# Tracing mutations in a minibinder against thiamine-triphosphatase

Target, thiamine-triphosphatase: MAQGLIEVERKFIPGPATEERLQELGSTLEHQITFRDSYYDTPELRLMRADHWLRQREGSGWELKCPGAAGVSGPHTEYMELTAEPAIVAKLCEVLGAEVLGAGGMAAVLGPLGLQEVASFVTKRSAWKLVLLGAEELPLRVDLDTADFGYAVGEVEALVHEEAEVPTALEKIHSLSSLLGVPAQEKPPAKLIVYLQRFQPQDYELLLEVNRSRETTGSQTSRQ

Starting binder: MARRSLRAMARELMSPPDFQRIMRAAGYDIDLDAADSDDDSEFFSSLFGNGGEPIIRFLVIIN

Here is the predicted structure of the unmutated complex.
Amino acid sequence: MAQGLIEVERKFIPGPATEERLQELGSTLEHQITFRDSYYDTPELRLMRADHWLRQREGSGWELKCPGAAGVSGPHTEYMELTAEPAIVAKLCEVLGAEVLGAGGMAAVLGPLGLQEVASFVTKRSAWKLVLLGAEELPLRVDLDTADFGYAVGEVEALVHEEAEVPTALEKIHSLSSLLGVPAQEKPPAKLIVYLQRFQPQDYELLLEVNRSRETTGSQTSRQ
Amino acid sequence: MARRSLRAMARELMSPPDFQRIMRAAGYDIDLDAADSDDDSEFFSSLFGNGGEPIIRFLVIIN
Repeated sequence: MAQGLIEVERKFIPGPATEERLQELGSTLEHQITFRDSYYDTPELRLMRADHWLRQREGSGWELKCPGAAGVSGPHTEYMELTAEPAIVAKLCEVLGAEVLGAGGMAAVLGPLGLQEVASFVTKRSAWKLVLLGAEELPLRVDLDTADFGYAVGEVEALVHEEAEVPTALEKIHSLSSLLGVPAQEKPPAKLIVYLQRFQPQDYELLLEVNRSRETTGSQTSRQ
Repeated sequence: MARRSLRAMARELMSPPDFQRIMRAAGYDIDLDAADSDDDSEFFSSLFGNGGEPIIRFLVIIN
């Protein structure tokens, strides 16, 4: 199977009828998995304040989400996700202004970079697959997540091979979201943001202050 | 410009001046400086590890 490198996605709040609607559309439940995510930052949240999101996921390893280029305004936001530890270390050293000492991977740099766990939670995920009928069949995935602290959030996504496919993916995601009853303006927060709001309120308030400074450029609370 | 090549997307999102050098030292052959007229399928392949897993992914989030 060819693997796409561009993930196009939209978050939503699942309702009591979401799974029934998926079944009525011909969707199939592919997987149910449980995993822990642990997020890392400095005590001052230097990564999150720079719109960088560092996570270790059980079974998958490290991931650093890095913001896209400034100066492009529009209805969506771009990130680069790094999963190779040398790339993650290099980027972290750049963002934190530290000298790169080239050995040992992520485990070796957490201490020197002052990175500590700021959030850790378990997710139960039901992963659904759906193909909307038509001449241009693009598989869609719907993840229905419930975090162990009681927050449920869904995500409609498509994986495409090249940027030229992104407009079609956006259209299909909007179509499926409408069929699932998702309000057009719905922008639920990411699990991490809800976690911070509930359990690390000083950290959450700091991110709100940064987001207020960015309000002229758009909201960022739903992107994690 | 209506669209970007994968190399152009990577170049826009990977601003650190040392990134390519560090990746090469770690054994990854990712060439961000080549002209966009180069074979993009070879560049695409460079974004995967030997086991076929991606080492870089791009994310577009609907606001």

All structures and outcomes here are computed predictions of the interface, and none has been checked by experiment.

## A26→I

Q: In the starting design, our first incumbent, A26 of helix 2 rests against target P86. What happens with isoleucine?

A: The mutant ranks far worse, and its position on the target is uncertain. A bulky, β-branched side chain may not fit where the helix approaches so closely.

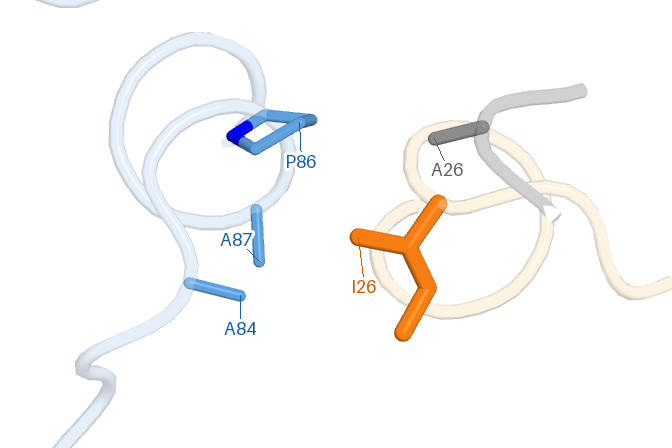
A26→I beside target A84, P86 and A87, with the old side chain gray, the new one orange and target residues blue. These views use one predicted model apiece and draw its polar contacts as dashes; some don't hold up in repeat predictions, and the text doesn't count them.

## F58→Y

Q: F58, on the binder's strand, forms backbone hydrogen bonds with target L5 and E7 and touches I6. Does adding a hydroxyl matter?

A: Predicted affinity is about the same, so the incumbent stays. Tyrosine keeps those contacts and adds target M80, while binder R4 loses its links to target E78 and E163. Either aromatic ring seems acceptable.

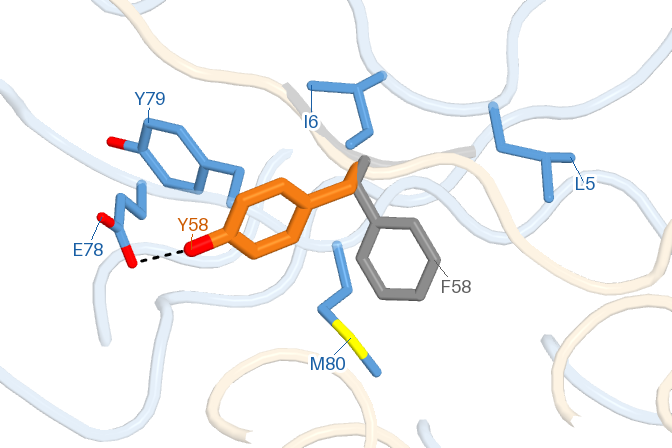
F58→Y with target L5, I6 and M80.

## F58→R

Q: What if arginine replaces the same ring beside target I6?

A: This mutation is computed to be unfavorable, and no reliable binding mode emerges. Since tyrosine is tolerated, the likely problem is trading an aromatic ring for a charge among nonpolar neighbors.

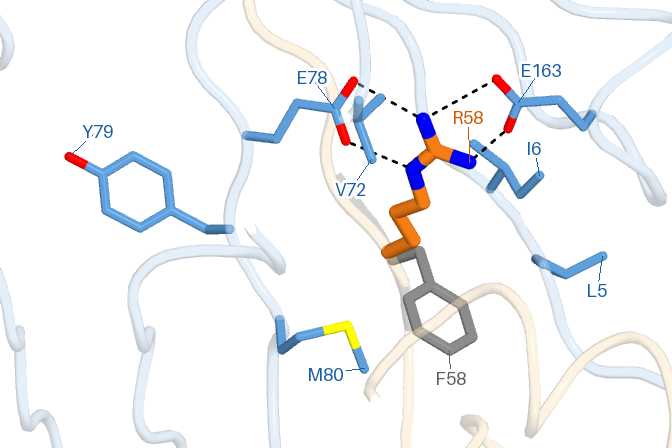
F58→R with target L5, I6, E78 and M80.

## L13→D

Q: L13 in binder helix 1 lies against target G68 and M80. How does aspartate fare?

A: Predicted affinity is lower. D13 only grazes target A69 and E78, suggesting that a short, charged side chain cannot replace leucine's hydrophobic packing.

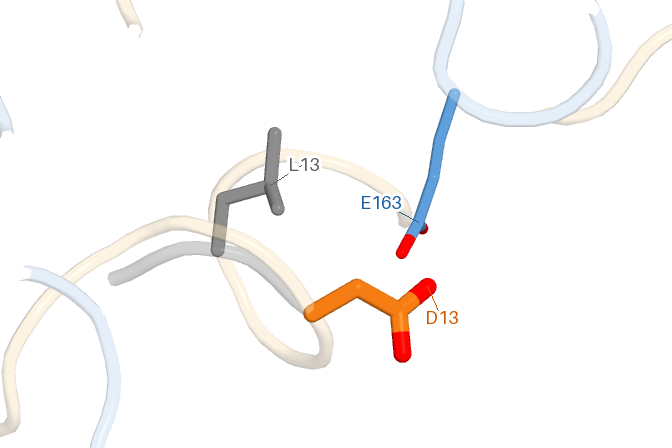
L13→D with target E163, the old binder superimposed on the new pose.

## S15→H

Q: Binder loop residue S15 brushes target K91 and E94. What does histidine change?

A: The ranking hardly moves, and serine stays. H15 finds no consistent partner on the target, so this position probably contributes little.

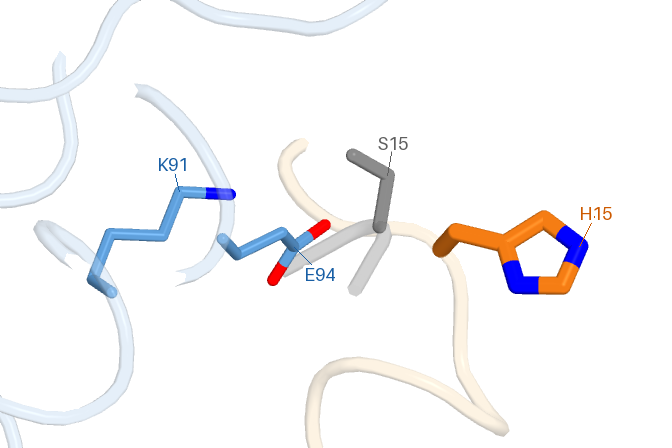
S15→H near target K91 and E94.

## I61→P

Q: Binder strand residue I61 contacts target E9, Y79 and R223, and its backbone pairs with T77. What does proline do here?

A: It is predicted to destabilize the complex severely, and the binder cannot be placed with confidence. Proline lacks an amide hydrogen and constrains the backbone, which probably disrupts strand pairing.

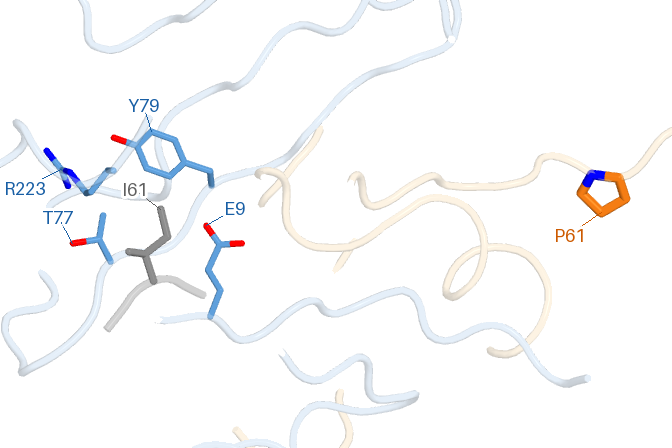
I61→P laid onto the earlier design's pose, with target E9, T77, Y79 and R223.

## F44→E

Q: F44 in binder helix 3 leans on target L5. How does glutamate compare?

A: The mutant ranks better and becomes the incumbent. E44 still touches L5, and now also contacts and hydrogen-bonds to target H161. That polar partner may explain the gain, although packing shifts elsewhere too, with binder F19 moving from target A87 to M80.

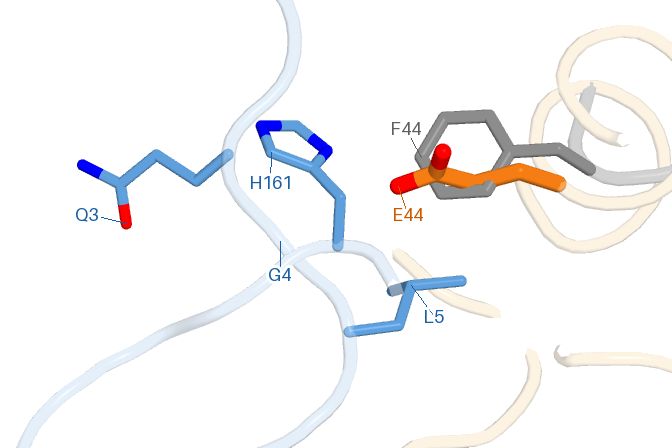
F44→E with target Q3, G4, L5 and H161.

## R4→D

Q: With E44 in place, binder loop residue R4 forms salt bridges with target E78 and E163. What follows from reversing its charge?

A: The reversal is computed to be unfavorable and is not kept. D4 merely skims target E162, E163 and A164, so it apparently gives up the salt bridges for little in return on this acidic patch.

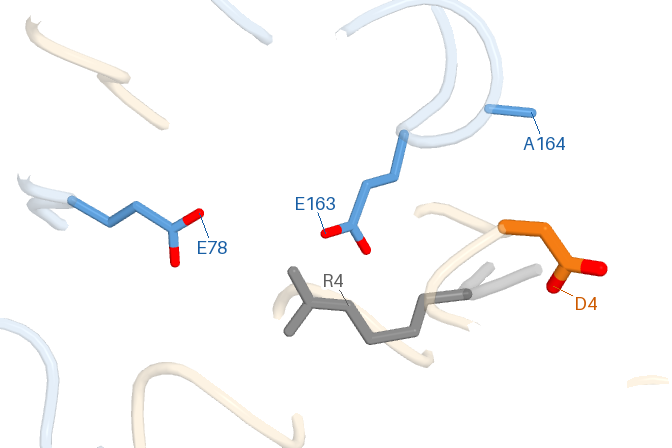
R4→D with target E78, E163 and A164.

## D18→E

Q: D18 in binder helix 2 sits near the like charge of target E94. Does an extra methylene make a difference?

A: Predicted affinity is higher, and E18 joins E44 in the incumbent. E18 remains near E94, now packing against it, and forms a salt bridge with target K91. The longer reach plausibly allows this pairing. Binder M14 also gains contact with K91.

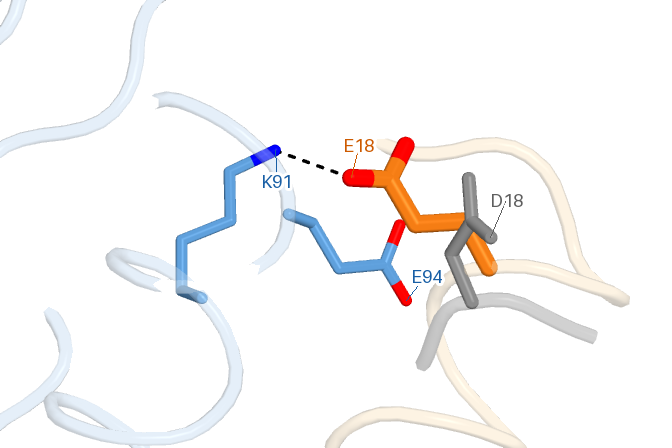
D18→E with target K91 and E94.

## A10→G

Q: A10 in binder helix 1 makes only glancing contact with target M80. What happens without its methyl group?

A: The mutant ranks far worse. G10 makes the same faint contact, and binder F58 trades packing against target L5 for M80, which hardly explains the drop. Glycine's flexibility may weaken the helix.

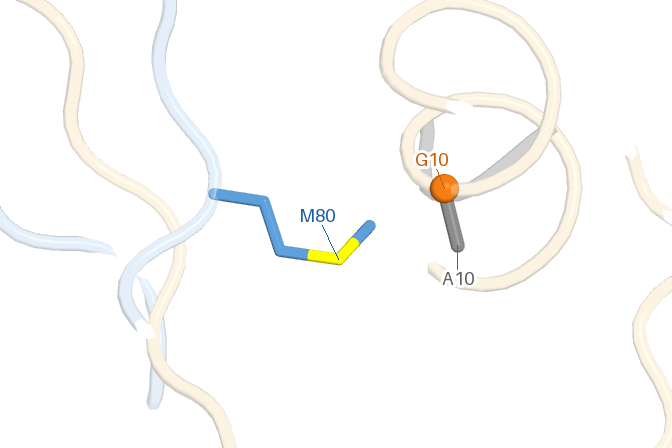
A10→G beside target M80.

## I61→W

Q: The incumbent's I61 lies against target E9 and Y79 and pairs with the T77 backbone. How does tryptophan do?

A: Predicted affinity is essentially unchanged, and isoleucine stays. W61 keeps the backbone pairing but packs against target T77, S222 and R223. Taken with proline, this suggests that the backbone matters more here than the particular side chain.

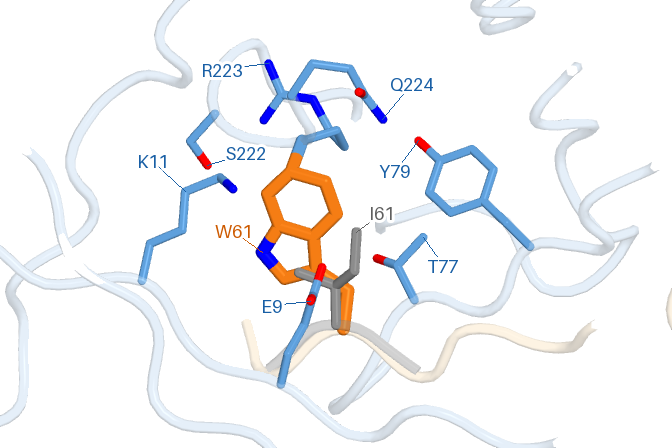
I61→W with target E9, T77, Y79, S222 and R223.

## R4→D alongside E18

Q: In the incumbent carrying E18 and E44, R4 still bridges to target E78 and E163. What does aspartate do in this background?

A: Here it is predicted to stabilize the complex, and it is carried forward. D4 forms backbone hydrogen bonds with target E163 and A164 and rests against A164, despite E163's like charge.

The earlier D4 mutant lacks these bonds, so aspartate may pay off only when the loop settles this way. The contacts do not show why E18 would encourage that.

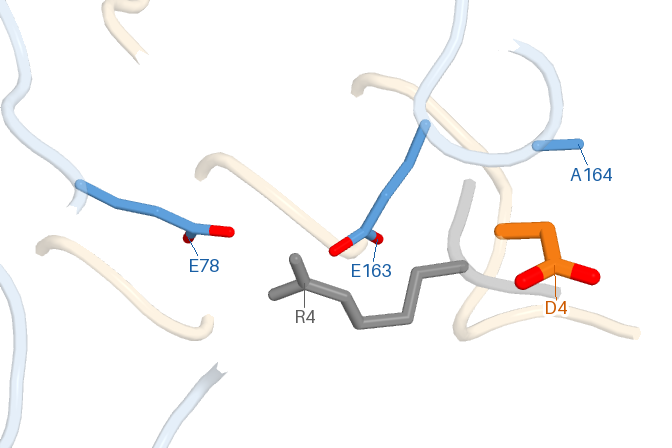
R4→D in the E18 background, with target E78, E163 and A164.

## P16→R

Q: P16 in binder helix 2 has no lasting target contact in the incumbent. What does arginine bring?

A: The mutant ranks worse. R16 forms a salt bridge with target E94 but also approaches the positive K91, and binder D4 loses its backbone bonds. Those costs may outweigh the new bridge.

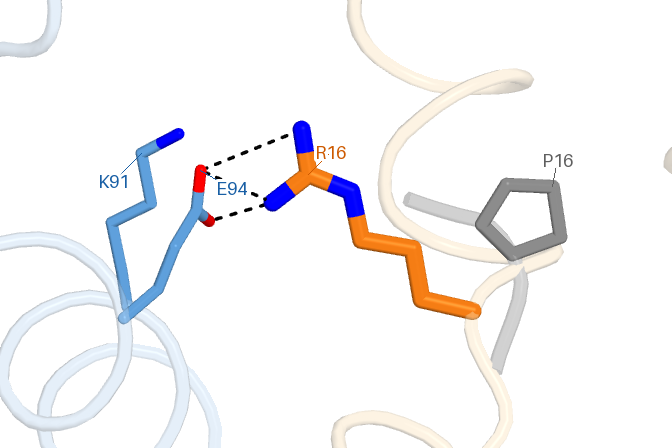
P16→R with target K91 and E94, the old binder superimposed on the new pose.

## L47→F

Q: L47 in binder helix 3 touches target L5. How does an aromatic ring fare there?

A: Predicted affinity is lower. F47 still touches L5, so the local contacts offer no clear cause. Binder D4 again loses its backbone bonds, hinting that the larger side chain shifts how the binder sits.

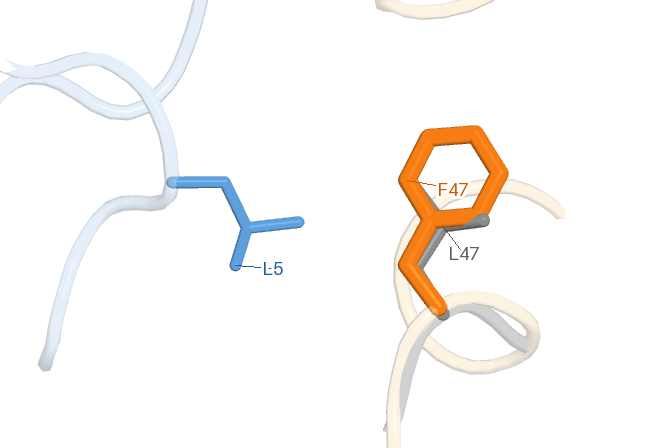
L47→F beside target L5.

## L59→V

Q: Binder strand residue L59 contacts target E7, E9, K65, Y79 and E81, and pairs with the Y79 backbone. What is the effect of valine?

A: It ranks about level with the incumbent, which keeps leucine. V59 packs against only E9 and E81 but retains the backbone pairing. Valine's preference for strands may offset its shorter reach.

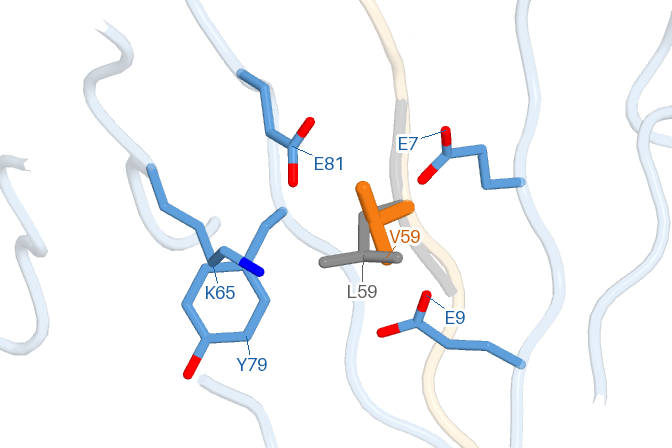
L59→V with target E7, E9, K65, Y79 and E81.

## R4→D, D18→E and F44→E together

The best design carries these three mutations and ranks far better than the start.

Final binder: MARDSLRAMARELMSPPEFQRIMRAAGYDIDLDAADSDDDSEFESSLFGNGGEPIIRFLVIIN

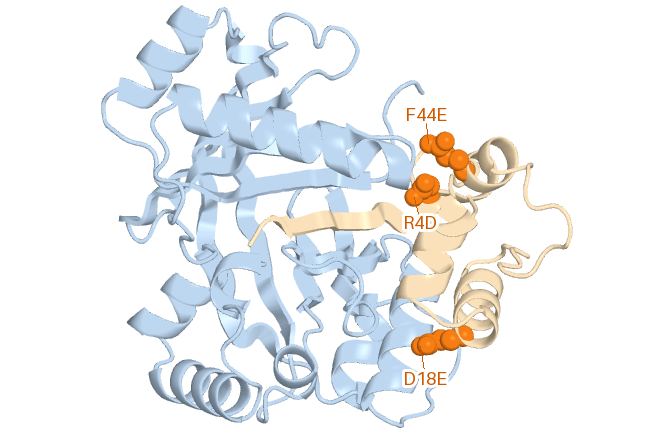
The whole final complex, with the target pale blue, the binder pale orange and the side chains from R4→D, D18→E and F44→E as orange spheres.

## What this target wants

The predictions favor a binder whose residues 55–63 run between two target segments, making backbone hydrogen bonds with L5–E9 and P75–T83. Along this stretch they favor an aromatic ring at binder position 58 and an intact backbone amide at 61, while 59 and 61 tolerate different hydrophobic side chains.

In the binder's helices, the preferred residues among those tried are alanine at 10 and 26, leucine at 13 against target M80, and leucine at 47 against target L5. Glutamates at 18 and 44 add polar links to target K91 and H161, respectively. Aspartate at binder position 4 is favored only where its backbone pairs with target E163 and A164.

The predictions argue against proline at 61, glycine at 10, extra bulk at 26 or 47, and charges in place of the hydrophobic residues at 13 and 58. They also disfavor arginine at 16, where a new salt bridge comes with a nearby like charge and lost contacts elsewhere.